# Fitting an antibody to ribosomal protein bL27

The surface this antibody covers on large ribosomal subunit protein bL27 is a patch of short strands and loops. Proline, glycine and leucine line its middle, flanked by a pair of threonines and by histidine, arginine and phenylalanine side chains.

Target sequence: MGIKAFGGQTISAGSIIVRQRGTRFHPGLNVGCGKDHTLFATTDGKVEFTTGGAKGRKFVNVVSA

Starting antibody Fv: VH: QVQLVESGGGLVKPGGSLRLSCAASGFPFSKYIMTWIRQAPGQGLEWVSYIFPQSRKTYYADSVKGRFTISRDNAKNSLFLQMNSLRVEDTAVYYCARQYNLQVIDVWGQGTTVTVSS VL: DIQMTQSPSSLSASVGDRVTITCRASQSVSWFVNWYQQKPGKAPKLLIYATYIDQSGVPSRFSGSGSGTDFTLTISSLQPEDFATYYCQQLDSSGQYTFGQGTRLEIK

A model of the two together, with the target as the first chain:
């Protein structure tokens, strides 16, 4: 379990970014979430980690390079 | 500013065909999952289909599988829905929509109306 | 295969009231439920995604909560412009999007 791609890393659609047991990281822009809570890119781009919301939740995003 | 504009709706008899188009602007269309959602008169929302941006992998609701084909032209920022073997129950307003991610629909067009009747 | 059942189907309330709309999934598939608002004659718009997170530009009186199979949308002080139909939505494990049947909120 863990982070499989770092912030700033260029990745391809379908690539796994995070494997996790719960929702420690939430899907943000252009990120899918599987039944097992795995986060994966839905498009080519660059990985970005952000914090948002009132509770400071962590998000994984895929943004344009 | 993000815009989605649907076209191609109209009146068609059962068994007929119709092709819907959606022109997108104001965002990098080729990076987003795009979807069609429909709403029959006086009824709730029903998902129809979505298509991935690069792989073009497609998913369909069971009610339309085999009859409808979603497609996209990333060079022209356009989304399409080819509707064949139309039935009366396909009568609805059809919305083009952009997905923020796999789970969430964040931008909707104004819709185009399809009426299937004899 | 997952059904989303909203309660109530329709509701009348007065300006200033606290309103709660519930959405029940037939099985727990995801912790993520999204809420949409649709005013008469208009396209839906996103209010809340991932159960709790307000879309940008959504008034603070809207909030979401829930887990497992039970989810709620709350309007803390109803305004005249909140007269609309509200839909919950989720994505199931087979890749199918499912919407609740809608809750029509009417002003009294």
């Amino acid at each position: 379990m863990g982070i499989k791609a770092f912030g700033g890393q260029t990745i391809s659609a379908g690539s796994i970014i995070v494997r996790q047991r719960g929702t420690r990281f939430h899907p943000g822009l252009n990120v899918g979430c599987g039944k097992d809570h795995t986060l994966f890119a839905t498009t080519d781009g660059k990985v970005e980690f952000t914090t948002g919301g009132a509770k400071g939740r962590k998000f994984v995003n895929v943004v344009s390079a | 500013q993000v815009q989605l504009v649907e076209s191609g709706g109209g009146l068609v008899k059962p068994g007929g065909s119709l092709r819907l188009s959606c022109a997108a602007s104001g965002f990098p269309f080729s990076k987003y999952i795009m979807t069609w959602i429909r709403q029959a008169p006086g009824q709730g929302l029903e998902w129809v289909s979505y298509i991935f941006p690069q792989s073009r992998k497609t998913y369909y609701a069971d009610s339309v599988k085999g009859r409808f084909t979603i497609s996209r032209d990333n060079a022209k920022n356009s989304l399409f829905l080819q509707m064949n073997s139309l039935r009366v129950e396909d009568t609805a307003v059809y919305y083009c929509a952009r997905q923020y991610n796999l789970q969430v629909i964040d931008v909707w067009g104004q819709g185009t109306t399809v009426t299937v009747s004899s | 295969d997952i059904q989303m059942t909203q309660s109530p189907s329709s509701l009348s309330a007065s300006v200033g009231d606290r309103v709660t709309i519930t959405c029940r999934a037939s099985q727990s598939v995801s912790w993520f439920v999204n809420w949409y608002q649709q005013k008469p004659g208009k396209a839906p718009k996103l209010l809340i995604y991932a159960t709790y997170i307000d879309q940008s530009g959504v008034p603070s009186r809207f909030s979401g909560s829930g887990s497992g199979t039970d989810f709620t949308l709350t309007i803390s002080s109803l305004q005249p412009e909140d007269f609309a139909t509200y839909y919950c939505q989720q994505l199931d494990s087979s890749g199918q999007y499912t919407f609740g049947q809608g809750t029509r909120l009417e002003i009294k």

Every structure and binding effect here is a computed estimate, plausible perhaps, but never measured.

Antibody residues carry the prefix VH or VL, and all others belong to the target. Numbering is sequential along each chain, with no antibody scheme applied.

At the start, CDR-H3 lies along Pro27 to Cys33, while CDR-H1 and CDR-H2 cover Leu29, Thr42 and Thr43. The VL loops extend the footprint to Thr23, Lys35, His37, Arg57 and Phe59. Each round mutates the best design so far, called the reference, and is judged against it. Only improvements carry forward.

## Round 1: VH Y32Q and VH F52L

What do VH Y32Q and F52L mean for target engagement? It is predicted to be far weaker. In the reference, VH Tyr32 rests on Leu29 and VH Phe52 on Thr42. With both rings gone, the antibody cannot be placed reliably. Lost packing is a plausible cause, though neither mutation can be singled out.

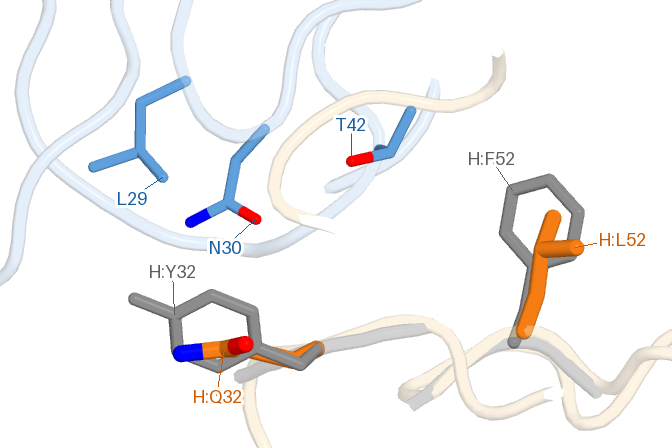
VH F52L and Y32Q overlaid on the reference pose near Leu29, Asn30 and Thr42, with old side chains gray, new ones orange and target residues blue. Only one of the repeated predictions is pictured each time, with dashes for its possible hydrogen bonds; the text goes by what most predictions agree on, which may be fewer bonds.

## Round 2: VH Q103D and VL W31D

Do VH Q103D and VL W31D compromise binding? No, predicted binding is about the same. VH Gln103 hydrogen-bonds to the Cys33 backbone, and VL Trp31 lies against Thr23 and His37. Neither aspartate holds a contact, although VH Lys31 now reaches Ser64. The contacts don't explain why these losses cost so little.

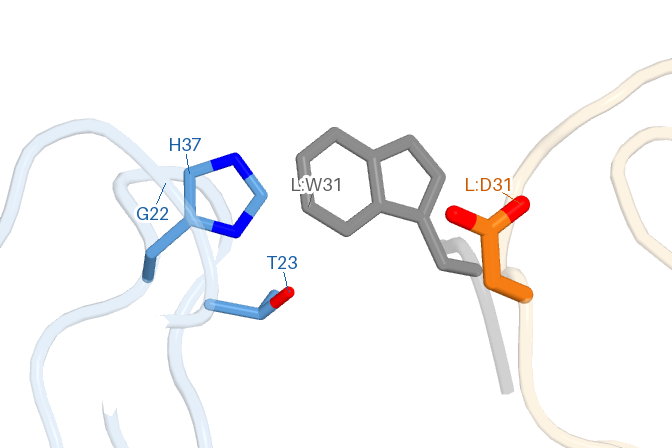
VL W31D beside Gly22, Thr23 and His37.

## Round 3: VH Y32T and VL I53M

Is binding impaired by VH Y32T and VL I53M? Yes, severely, in the prediction. The original side chains meet Leu29 and Phe59 respectively, and the variant finds no dependable pose. Threonine may be too short, or methionine too flexible, to preserve that hydrophobic fit.

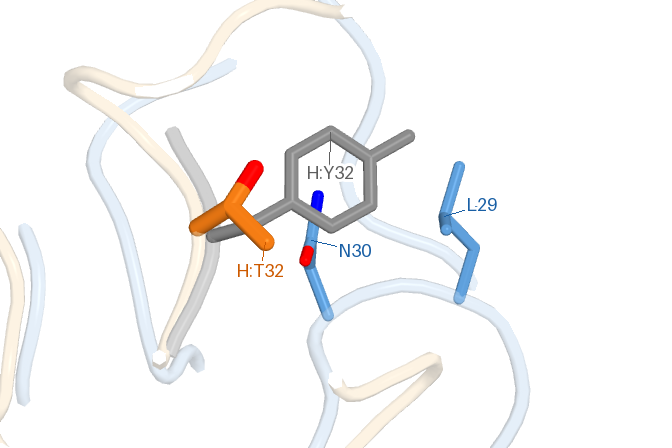
VH Y32T overlaid on the reference pose near Leu29 and Asn30.

## Round 4: VH S30A and VH N101R

How should VH S30A and N101R affect engagement? Expect it to be much weaker. VH Ser30 only grazes Thr43, whereas VH Asn101 hydrogen-bonds to the backbone of Pro27 and Gly28. The variant's placement is uncertain. A long, charged arginine replacing a compact amide seems the likelier culprit, but the mutations come together.

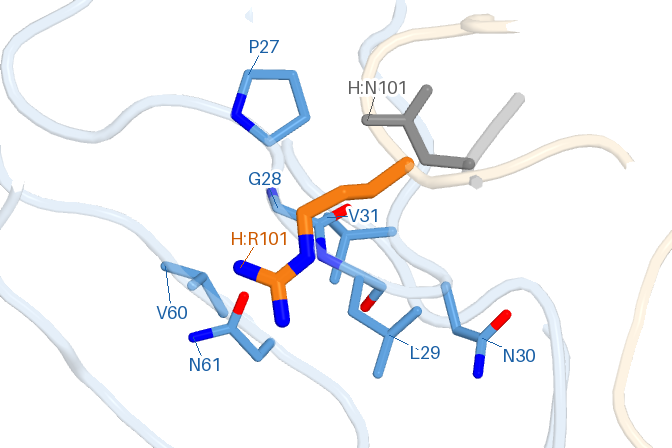
VH N101R overlaid on the reference pose near Pro27 through Val31, Val60 and Asn61.

## Round 5: VH Y32F and VH P53I

Does pairing VH Y32F with P53I compromise binding? Yes, modelled binding suffers greatly. VH Tyr32 sits on Leu29, VH Pro53 skims Thr42 and Thr43, and no trustworthy pose survives their replacement. Phenylalanine keeps the ring, so suspicion falls on losing proline's constraint on the loop, though the missing hydroxyl could also matter.

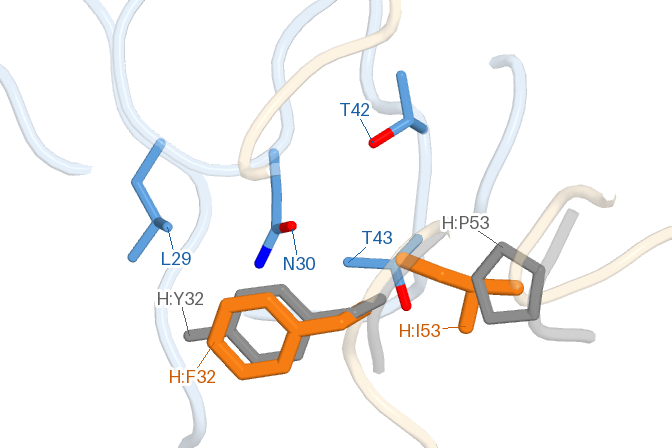
VH Y32F and P53I overlaid on the reference pose near Leu29, Asn30, Thr42 and Thr43.

## Round 6: VH I33E

Is binding impaired by VH I33E? Yes, it is predicted to fall sharply. VH Ile33 presses against Thr42, and glutamate alone leaves the complex without a convincing arrangement. Burying a carboxylate here probably costs more in lost hydration than the threonine can repay.

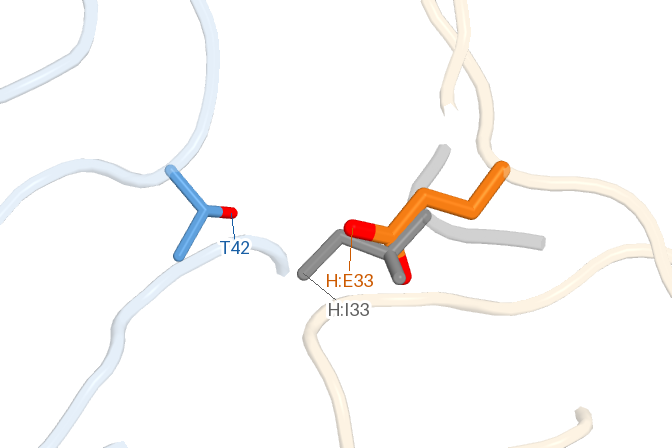
VH I33E next to Thr42.

## Round 7: VL S30D

What is the consequence of VL S30D for engagement? Probably stronger engagement, the prediction says. VL Ser30 has no lasting contact, while aspartate hydrogen-bonds to His37. A carboxylate is a good acceptor for a histidine NH, which may explain the gain. This design becomes the reference.

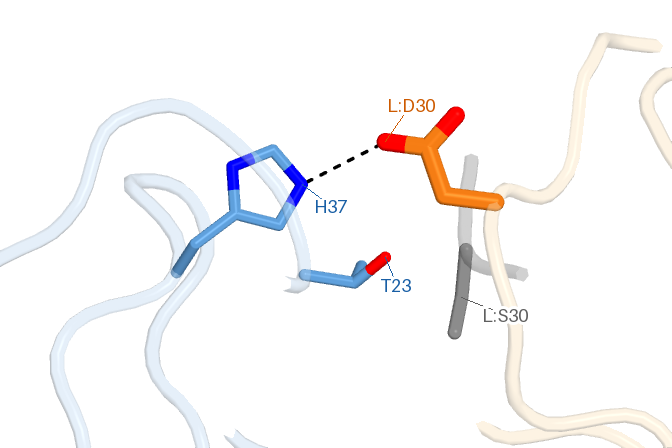
VL S30D near Thr23 and His37, with the earlier antibody overlaid on the new pose.

## Round 8: VH L102G and VL Y52L

Do VH L102G and VL Y52L compromise binding? Yes, computed binding is far worse. VH Leu102 covers Gly32 and Phe40, and VL Tyr52 leans on Arg57. Neither replacement keeps hold of the target, and the antibody adopts a different pose. Together, the larger side chains may help set its orientation.

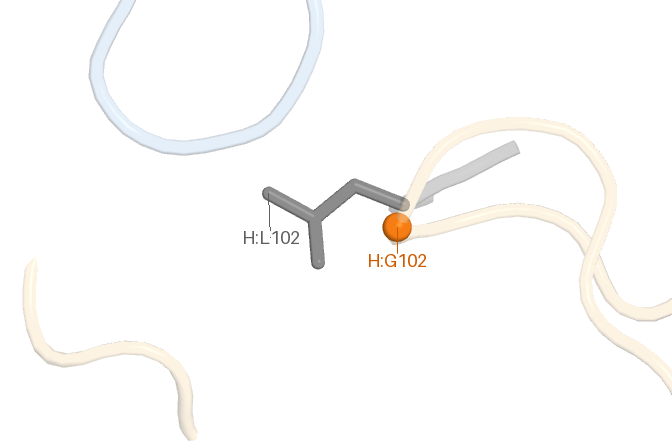
VH L102G with the earlier antibody overlaid on the new pose and no target residue near enough to draw.

## Round 9: VH Y100L and VL T51M

Is binding impaired by VH Y100L and VL T51M? Yes, the predicted loss is large. VH Tyr100 lies across Gly28 and Leu29, hydrogen-bonds to the Leu29 backbone and pairs its own backbone with that of Asn30. VL Thr51 has no stable partner. The variant cannot be confidently positioned, and losing the tyrosine is the likelier, though unproven, cause.

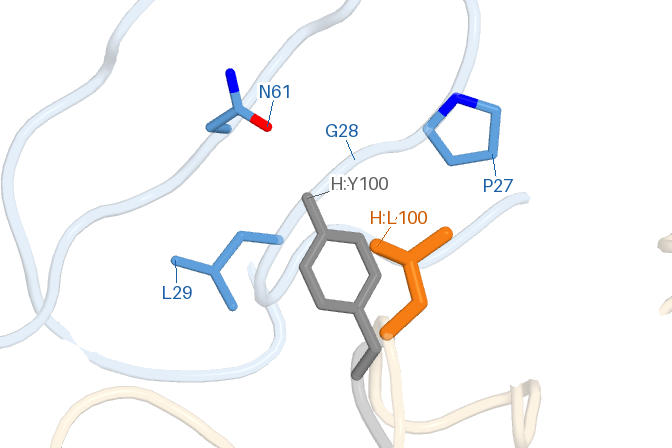
VH Y100L among Pro27, Gly28, Leu29 and Asn61.

## Round 10: VH K31T and VL T51V

What do VH K31T and VL T51V do to engagement? They are expected to strengthen it. In the reference, VH Lys31 merely brushes Asn30, Thr43 and Asp44. Threonine settles against Thr43 and hydrogen-bonds to it through its own backbone, perhaps because a compact side chain fits more closely. VL position 51 has no persistent contact before or after, but valine could help indirectly. Both mutations join the reference.

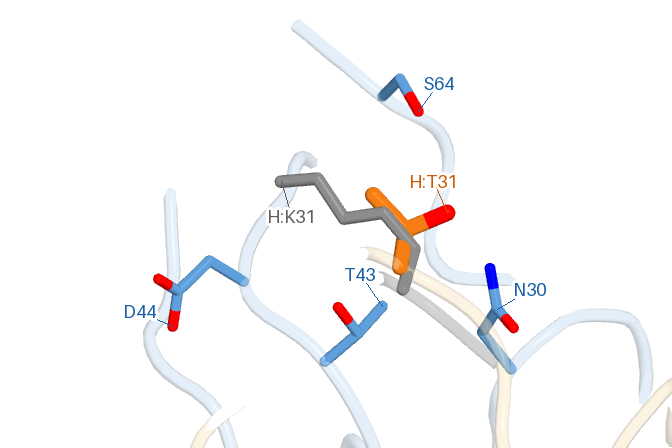
VH K31T near Asn30, Thr43, Asp44 and Ser64.

## Round 11: VL F32K and VL I53V

Do VL F32K and I53V compromise binding? No, it is predicted to stay essentially intact. VL Phe32 touches Cys33 and VL Ile53 touches Phe59, and both contacts disappear. They appear dispensable in this setting, but with no gain, the reference stands.

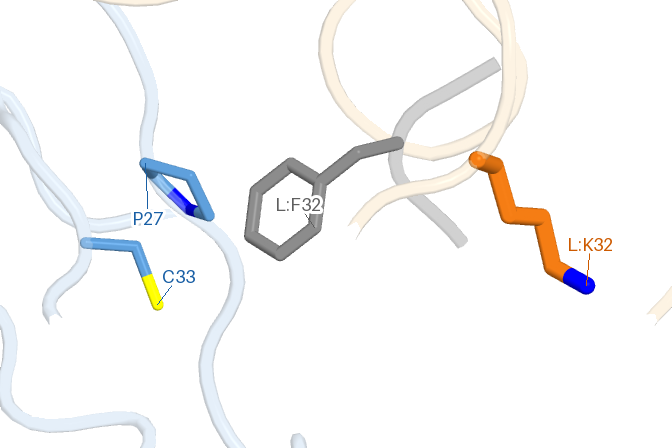
VL F32K beside Pro27 and Cys33.

## Round 12: VH L102M

Is binding impaired by VH L102M? No, modelled binding is preserved at about the same level. Methionine keeps leucine's contacts with Gly32 and Phe40 and adds Thr42. VH Thr31 also picks up Ser64, and VL Trp31 picks up Leu39. Either hydrophobic side chain seems adequate, and the extra contacts bring no clear benefit, so leucine stays.

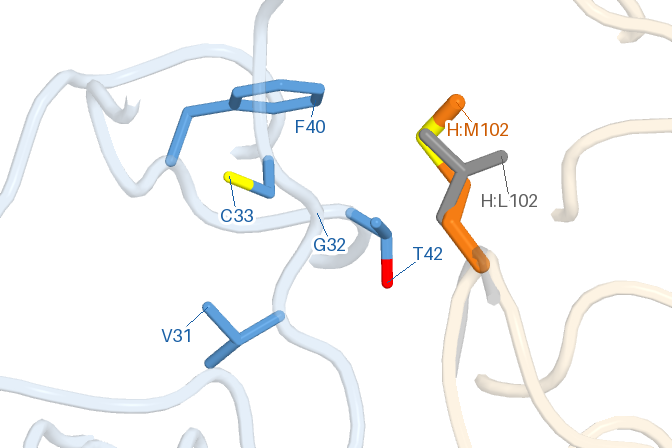
VH L102M among Val31, Gly32, Cys33, Phe40 and Thr42.

## Round 13: VH Y100R

How does VH Y100R change engagement? It is predicted to weaken. Arginine retains the packing against Leu29 and the backbone pairing with Asn30, but loses the Gly28 contact and the hydrogen bond to the Leu29 backbone. Glycine leaves the main chain exposed, and a flat ring probably covers it better than a flexible, charged chain.

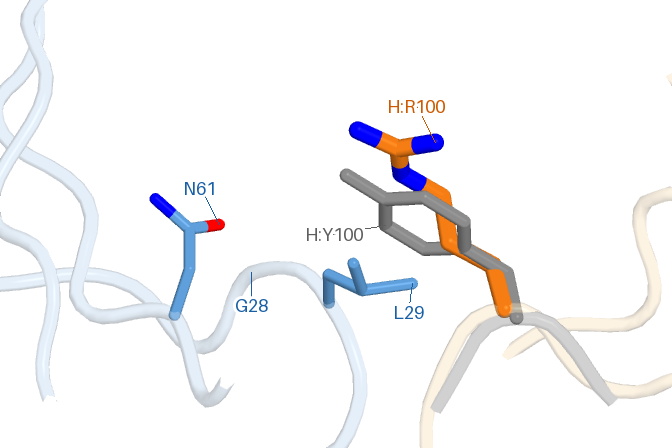
VH Y100R near Gly28, Leu29 and Asn61.

## Round 14: VL F32L

Does VL F32L compromise binding? No, computed binding is roughly unchanged. Phenylalanine rests against Cys33, whereas leucine meets Pro27. Together with the earlier lysine, this suggests the position doesn't need a ring.

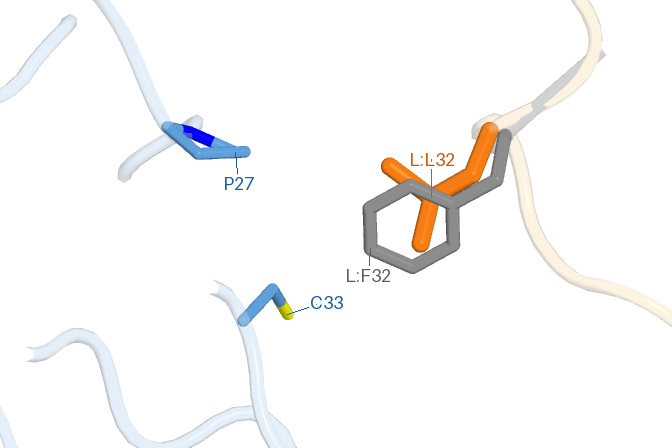
VL F32L beside Pro27 and Cys33.

## Round 15: VH P53L

Is binding impaired by VH P53L? Yes, heavily, according to the prediction. Leucine makes fuller contact with Thr42 and Thr43 than proline does, but its neighbours pay. VH Thr31 and VH Gln54 lose their hydrogen bonds to Thr43, and VH Gln54 also loses its packing there. Proline probably keeps the loop compact enough for those bonds to form.

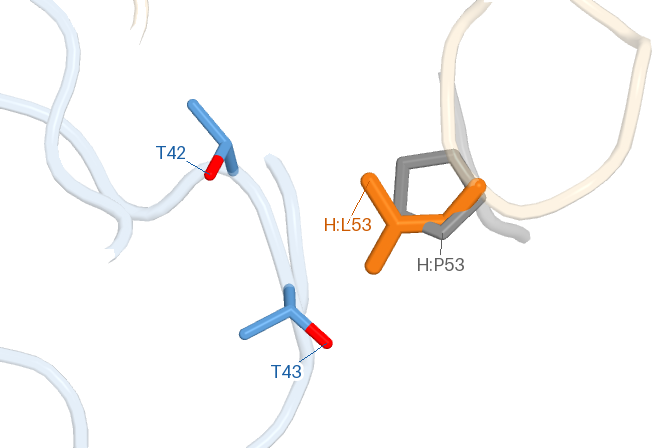
VH P53L next to Thr42 and Thr43.

## Round 16: VH Q103N and VL Y49L

What follows for engagement from VH Q103N and VL Y49L? Little change is expected. The shorter asparagine drops glutamine's bond to the Cys33 backbone, and leucine gives up the faint contacts of framework residue VL Tyr49 with Pro27 and Phe59. VH Leu102 also leaves Phe40. None of these interactions looks essential.

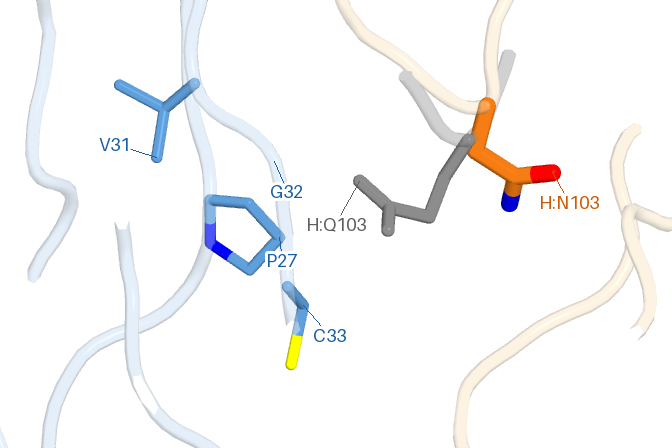
VH Q103N near Pro27, Val31, Gly32 and Cys33.

## Round 17: VH F52Q

Does VH F52Q compromise binding? No, predicted binding holds about level. Glutamine gives up the ring's contact with Thr42 at no evident cost. That points toward VH Y32Q as the problem in round 1, although leucine and glutamine need not behave alike at VH position 52.

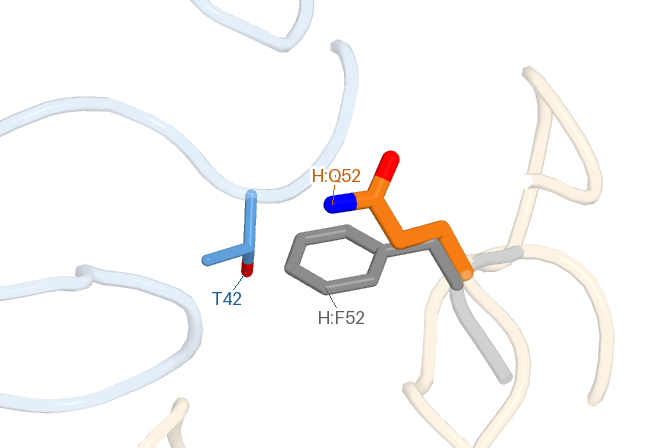
VH F52Q next to Thr42.

## Round 18: VH Q103L and VL Y49N

Is binding impaired by VH Q103L and VL Y49N? Not at all; it is predicted to be enhanced. VH Leu103 trades glutamine's bond to Cys33 for packing against Pro27, while VL Asn49 loses tyrosine's light touch on Pro27 and Phe59.

The neighbours adjust too. VL Val51 now meets Pro27 and makes a backbone hydrogen bond to His26, and the backbones of VH Leu102 and Val31 pair up. In exchange, VH Tyr100 loses its bond to Leu29, and VH Leu102 loses Phe40.

Leucine plausibly suits proline's nonpolar ring better than the polar residues tried here, and the smaller VL Asn49 may make room. Their effects cannot be separated, and both carry forward.

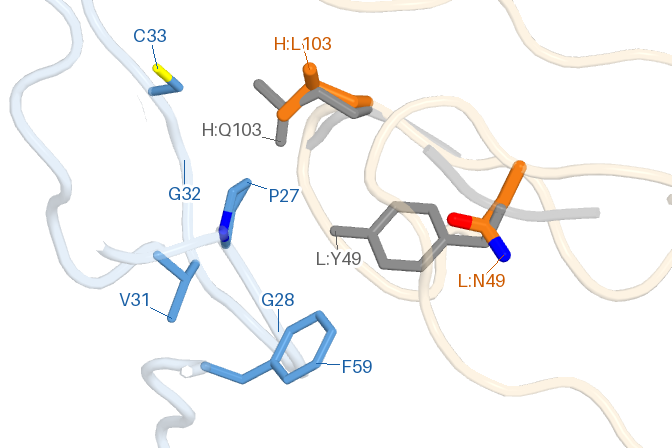
VH Q103L and VL Y49N among Pro27, Gly28, Val31, Gly32, Cys33 and Phe59.

## The resulting antibody

The best design combines VH K31T and Q103L with VL S30D, Y49N and T51V. It is predicted to bind far better than the starting antibody, with a confidently modelled interface.

Final sequence: VH: QVQLVESGGGLVKPGGSLRLSCAASGFPFSTYIMTWIRQAPGQGLEWVSYIFPQSRKTYYADSVKGRFTISRDNAKNSLFLQMNSLRVEDTAVYYCARQYNLLVIDVWGQGTTVTVSS VL: DIQMTQSPSSLSASVGDRVTITCRASQSVDWFVNWYQQKPGKAPKLLINAVYIDQSGVPSRFSGSGSGTDFTLTISSLQPEDFATYYCQQLDSSGQYTFGQGTRLEIK

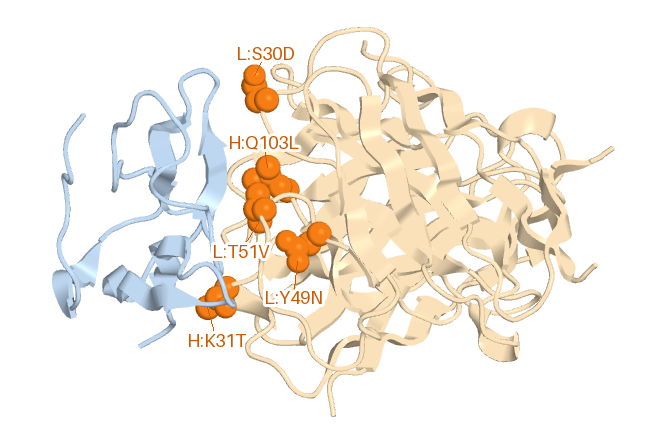
The whole final complex, with the target pale blue, the antibody pale orange and side chains that differ from the start as orange spheres.

## What bL27 wants from a binder

The predictions favor a CDR-H3 that follows the target's backbone from Pro27 to Gly32. That means a ring at VH Tyr100, a compact amide at VH Asn101, and leucine or methionine at VH position 102. Pro27 appears to welcome nonpolar company, supplied by VH Leu103 and VL Val51 in a design that also carries VL Asn49.

Around Leu29, Thr42 and Thr43, the favored set is compact VH Thr31, aromatic VH Tyr32, hydrophobic VH Ile33 and rigid VH Pro53, with VH Gln54 offering a hydrogen bond. The case for the first two rests on paired mutations. Aspartate helps at VL position 30, although its bond to His37 is absent from the final model. VH position 52 and VL position 32 are forgiving.

The changes to avoid are glutamate at VH position 33, arginine at VH position 100 and a bulky replacement for VH Pro53. Paired mutations also warn against enlarging VH Asn101, or trimming VH Leu102 and VL Tyr52 together. On this surface, added packing is not predicted to help by default, so check what each new side chain does to its neighbours' hydrogen bonds.